Biochemist: The target is a TetR/AcrR family transcriptional regulator from Rhodococcus: MAGAEAISQNSRDHLMNVAEELMAAQGYHRTSIADIRRASGLPVGSIYHHFKSKSGLLAAVIERGSRKFFANLPRAVNISGSTEEAMRAYWSAAAATIAEHISYFQLEADIVWHGAADPELAAVVAKATGYARDQLVDVIEPFAQEAGVVDPRAFAVELALTSVTFVRGAVIESGGDAAYLERKIGALYRMLRADIVAQGAGRGASP

The starting nanobody, numbered sequentially along its chain, is: DVQLQASGGGSVQAGGSLRLSCVASQNPRGFIEVGWYRQVPGSQRERVALIRFDKTEYAGSVEGRFTISRDNAKNSIYLQMNNLKPEDSAVYYCRAYSFDEYWGQGTQVTVSS

Predicted starting complex, target first:
Amino acid sequence: MAGAEAISQNSRDHLMNVAEELMAAQGYHRTSIADIRRASGLPVGSIYHHFKSKSGLLAAVIERGSRKFFANLPRAVNISGSTEEAMRAYWSAAAATIAEHISYFQLEADIVWHGAADPELAAVVAKATGYARDQLVDVIEPFAQEAGVVDPRAFAVELALTSVTFVRGAVIESGGDAAYLERKIGALYRMLRADIVAQGAGRGASP
Amino acid sequence: DVQLQASGGGSVQAGGSLRLSCVASQNPRGFIEVGWYRQVPGSQRERVALIRFDKTEYAGSVEGRFTISRDNAKNSIYLQMNNLKPEDSAVYYCRAYSFDEYWGQGTQVTVSS
């Protein structure tokens, strides 16, 4: 019983690993089920059994990739000190590790481009975007609130969505270059911090 | 603002050991890099050892003899220096980096032959 469950989980994970690598390298649409079968050594029936479709496999890959990336980032509640310290720690960990997750980010960027015309891809993108937004709001909102920003949650949501867009652009331009990505995430962090401070200081001038 | 306080320097005979400590005002886990540099008068600061996220790097001249570590609960970064040589004599500075860099005040290490 335990052996059969472990073997099935290993096959599922192997399919996801192969699919992620192929789709990130050549794009979702240019990766056929036959490509995944050849690279994985597993029959097409295994793909259908675990994921029901190529888009179901994509959804699983994207969900795993996003959760894996954000799990490496420190949660604000676990960082002693100020809310600004927590935000810097969060973005520092993102900057230091994003290149190790490049397959996920490259695949995400690919399906964002194609998702506007494909409802199944659009649904995958929307879920990934929402998850990333919620993760980022948890670290941005406390700093915005302490800085005196009016409606700090709405502001944090906007900055979180801006950050998602920025990182997707940086990934596309990077070619996987870790130093480039670190520099761009640093620039993003500086811009976010500056905007939060300015909005807190000028709170009566917003609308 | 990040503050770093280095300590643990002193005089020791060649072949001896010292342990440097750097107490940070913030959790060292929150930085891209934390590490130790050293400087002899008239020279540039040189990298000795660093932790970049979860990976360690050492200068070739100290590899195998020095060990960098951190204790996040104590906001501390350590450099264990074994089998010390006269050429290890320098002022040792701890450094933290995340988009900006922060330096400790330094601690003198003197190794006599």

Structural biologist: Every structure and binding outcome here is computed rather than measured.

Biochemist: What would you expect Q26W+G30Y+E101D to do to binding?

Structural biologist: Probably strengthen it greatly, so this mutant becomes the parent. In CDR1, Q26 lies against target E85 and hydrogen-bonds to R88; W26 covers both, plus A89, and hydrogen-bonds to E85. Y30 keeps glycine's backbone bond to target S92, adds one to A93, and rests against P74, I79 and A93. The pose shifts, pairing binder D1 with target R88, while binder position 101 makes no steady contact either way. The rings plausibly bury more surface, but no edit can take sole credit.

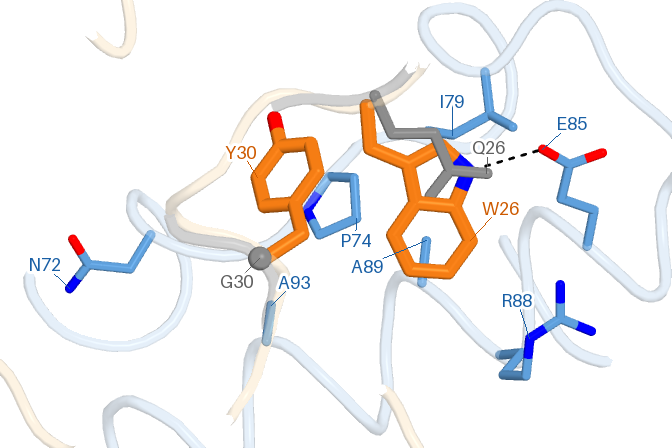
G30Y and Q26W near target P74, I79, E85 and R88, with the old binder laid onto the new pose, old side chains gray, new ones orange and target residues blue. Here and below, any dashes link polar atoms that lie close in one sampled model; the discussion ignores those that don't recur across predictions.

Biochemist: Claim: F31W+Y97F+S98D binds better than the parent. Agree or disagree?

Structural biologist: Disagree; it is predicted to bind far worse. The three original residues only graze the target, and the mutant cannot be placed reliably, so contacts don't explain the loss.

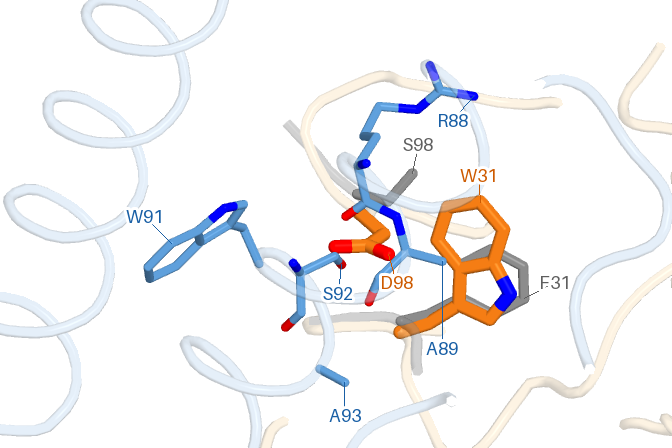
S98D and F31W laid onto the parent's pose, near target R88, W91 and S92.

Biochemist: How does F53Y+Y97L+F99L compare with the parent?

Structural biologist: Modelled binding is far weaker, with no dependable pose. In the parent, CDR3's F99 nestles against target W91, S92, A95, I185, G186 and Y189. Leucine may fill that largely hydrophobic patch poorly, though its effect isn't isolated.

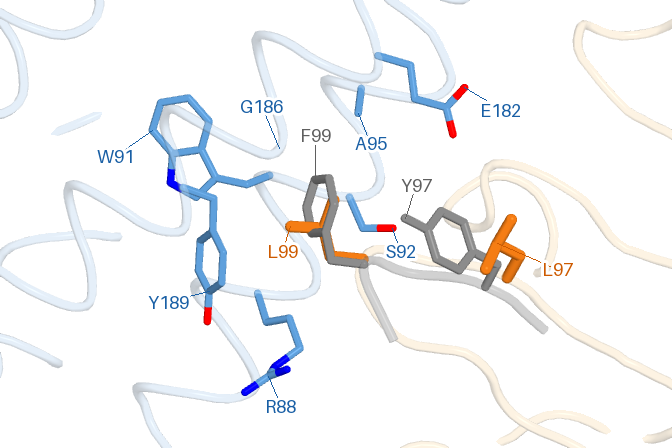
F99L and Y97L near target W91, S92, E182 and Y189.

Biochemist: What should D54G do to binding, if anything?

Structural biologist: Probably nothing, and the parent stays. D54 in CDR2 sits near the like-charged target E100, whereas glycine makes no lasting contact. Removing that apparent repulsion brings no predicted gain.

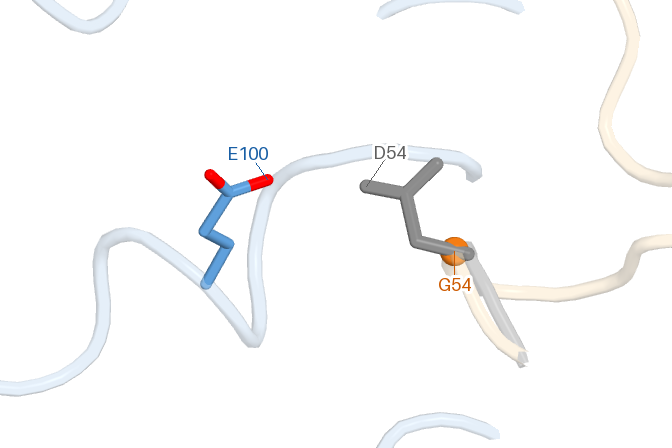
D54G beside target E100.

Biochemist: Suppose I say W26Q+I32R+D54R improves on the parent. Do you agree?

Structural biologist: No, it is predicted to bind far worse, and its placement is uncertain. It gives up the tryptophan's broad face and replaces I32, which fits against target S92, A95 and E182. A long, charged arginine may not fit there, but any of the edits could contribute.

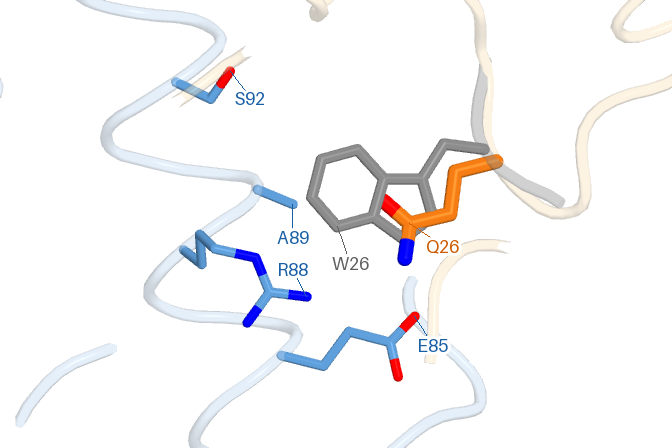
W26Q laid onto the parent's pose, near target E85, R88 and A89.

Biochemist: Describe how S98A binds relative to the parent.

Structural biologist: More tightly, by prediction, and it becomes the new parent. Serine and alanine at this CDR3 position both just brush target R88 and S92, so the contacts offer no explanation. Perhaps shedding a poorly satisfied hydroxyl helps.

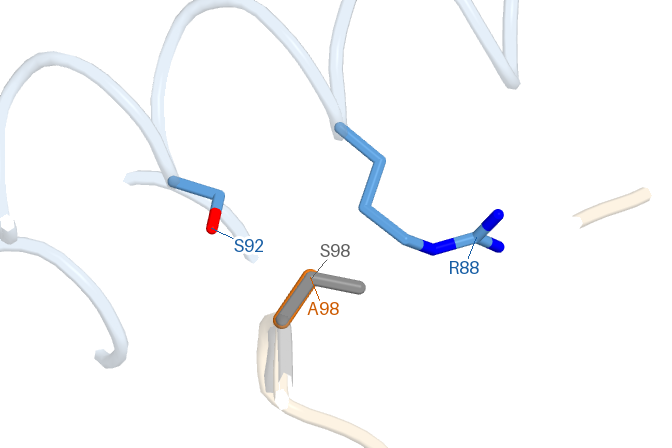
S98A beside target R88 and S92.

Biochemist: What do you expect from Y102V?

Structural biologist: Probably no real change, so tyrosine stays. Target R88 loses its hydrogen bond with binder Y102 and its salt bridge with D1, but gains a bond to the binder's A98 backbone, which may compensate.

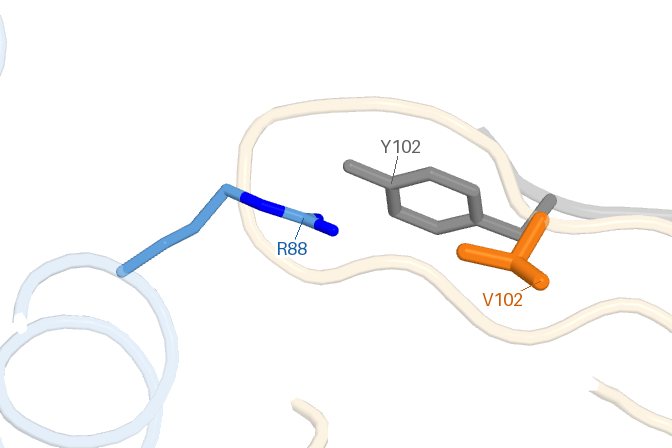
Y102V beside target R88.

Biochemist: Agree or disagree: W26Q+Y30F+F53Y is a better binder than the parent.

Structural biologist: Disagree; computed binding is far worse. Q26 scarcely reaches target E85, R88 and A89. F30 still meets target P74 and A93, but loses I79 and both backbone hydrogen bonds. Y53 gains a hydrogen bond to target E182, so I suspect the CDR1 losses.

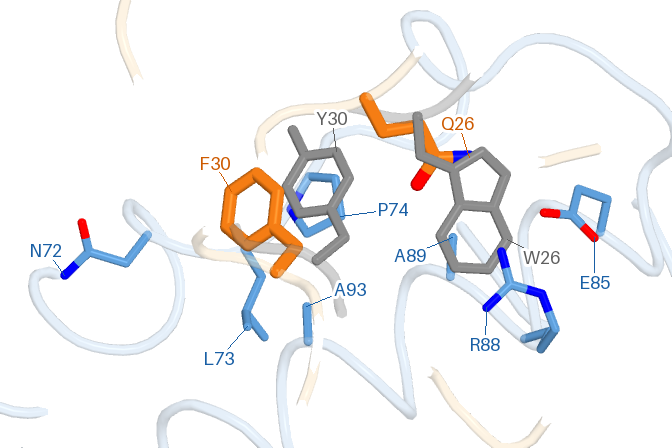
Y30F and W26Q near target P74, E85, R88 and A93.

Biochemist: How does F53Y alone compare?

Structural biologist: It is predicted to bind more tightly and is carried forward. The CDR2 ring stays against target A96, A178 and E182, gives up A179, and adds a hydrogen bond to E182, whose carboxylate suits a hydroxyl donor. That suggests the other edits drive the losses in both earlier mutants containing F53Y.

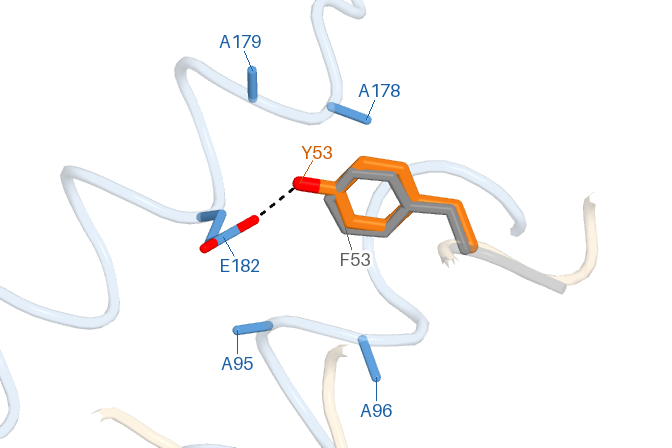
F53Y near target A96, A178, A179 and E182.

Biochemist: What would F31N do to binding?

Structural biologist: Probably weaken it greatly; no trustworthy pose emerges. F31 only skims target S92 and A96, so direct contact doesn't account for this. Its ring may instead support the shape of CDR1.

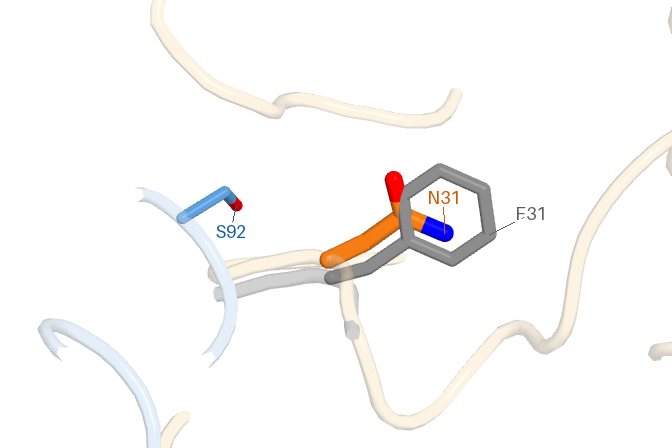
F31N beside target S92.

Biochemist: Claim: F31A+R52K+Y53H beats the parent. Your view?

Structural biologist: I disagree; the prediction is far worse. K52 and H53 preserve the salt bridge and hydrogen bond to target E182, and A31 remains marginal to the interface. However, binder W26 loses its hold on target E85, and binder D1 its bridge to R88. That could reflect a disturbed CDR1, though the edits aren't separated.

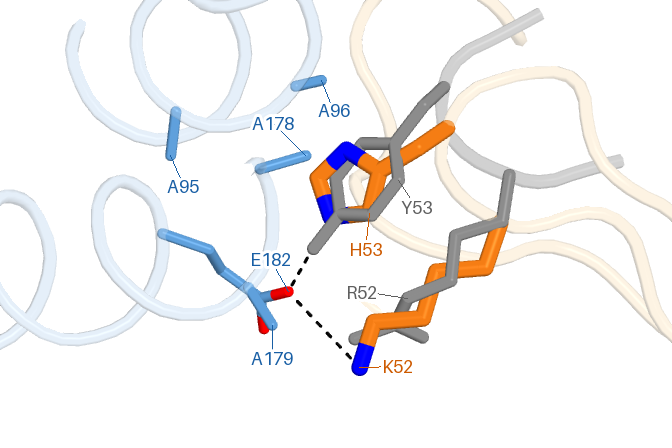
Y53H and R52K near target A96, A178 and E182.

Biochemist: Describe R29L+Y30F+Y102R against the parent.

Structural biologist: It binds far more weakly in the model, without a convincing pose. The parent's R29 leans on target N72, Y30 on P74 and I79, and Y102 hydrogen-bonds to target R88. An arginine facing R88 could be repelled, but the CDR1 edits may matter as much.

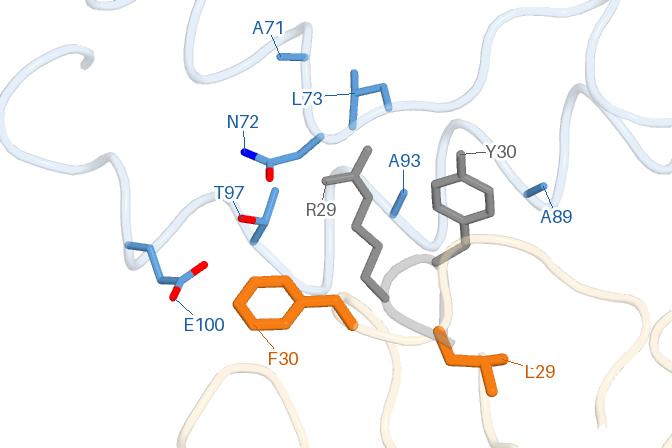
Y30F and R29L laid onto the parent's pose, near target N72, L73 and A93.

Biochemist: What effect do you expect from R52S+Y97K+F99M?

Structural biologist: Probably much weaker binding, and the pose is unresolved. Serine cannot reproduce R52's salt bridge to target E182, and methionine lacks the flat ring that F99 presents to target W91 and Y189. Either loss, or the new lysine, could be responsible.

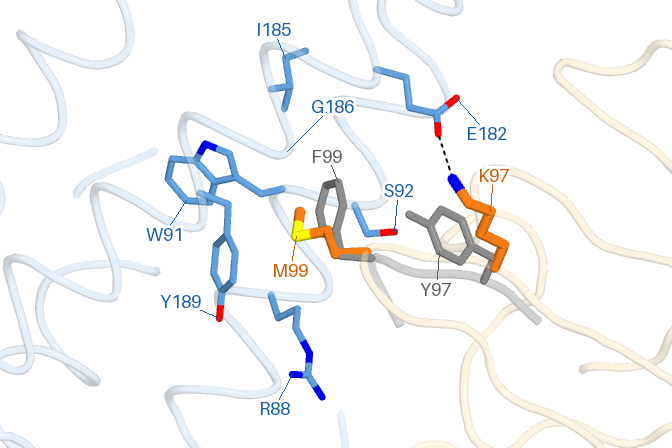
F99M and Y97K near target W91, E182, I185 and Y189.

Biochemist: Would you agree that F31R binds better than the parent?

Structural biologist: No, I expect far worse binding, with no reliable placement. As with asparagine, a polar side chain replaces a ring that hardly meets the target, again suggesting a structural role for F31.

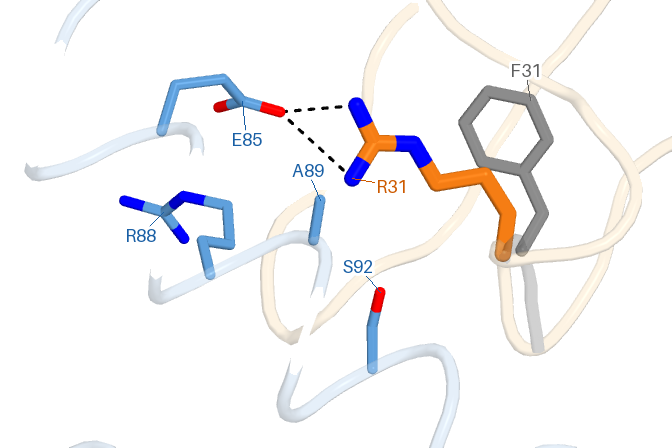
F31R near target E85, R88, A89 and S92.

Biochemist: How does Y30V bind compared with the parent?

Structural biologist: More weakly, by prediction. Valine keeps the backbone bonds to target S92 and A93 and still touches P74, but trades packing against I79 and A93 for A89. Binder W26 also changes partners, losing its hydrogen bond to target E85 and its packing against R88. Valine seems too short to replace the ring.

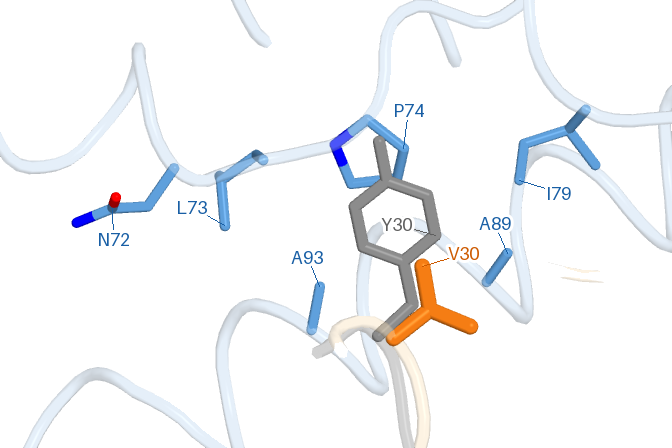
Y30V near target P74, I79, A89 and A93.

Biochemist: Which design comes out best overall?

Structural biologist: The one carrying Q26W+G30Y+F53Y+S98A+E101D, predicted to bind far better than the start, with a confidently modelled interface: DVQLQASGGGSVQAGGSLRLSCVASWNPRYFIEVGWYRQVPGSQRERVALIRYDKTEYAGSVEGRFTISRDNAKNSIYLQMNNLKPEDSAVYYCRAYAFDDYWGQGTQVTVSS

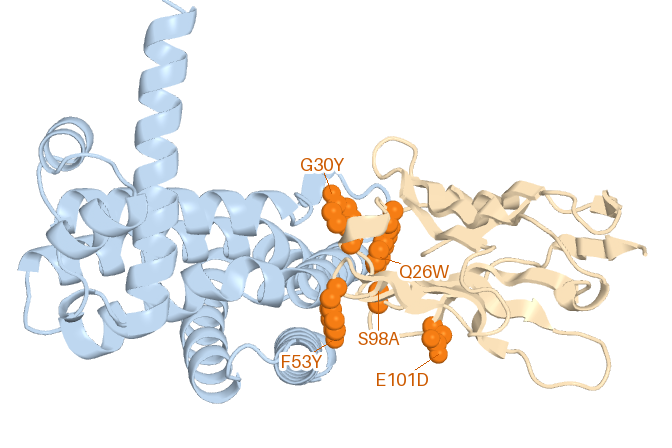
The final complex, with the target pale blue, the binder pale orange and side chains that differ from the start as orange spheres.

Biochemist: So what does this target want from a binder?

Structural biologist: The predictions favor aromatic rings spread over its alanine-rich helices, with polar partners for its charged residues. In CDR1, that means tryptophan at 26 across target E85, R88 and A89, and tyrosine at 30 reaching the target loop residues P74 and I79. In CDR2, arginine at 52 and tyrosine at 53 both engage target E182. In CDR3, alanine is preferred to serine at 98, and phenylalanine at 99 covers the patch around target W91 and Y189. The case for binder W26, I32, R52 and F99 rests on contacts and combined edits only.

The predictions argue against shrinking the rings at binder positions 26, 30 and 99, and against replacing binder F31, even though it makes so little contact with the target.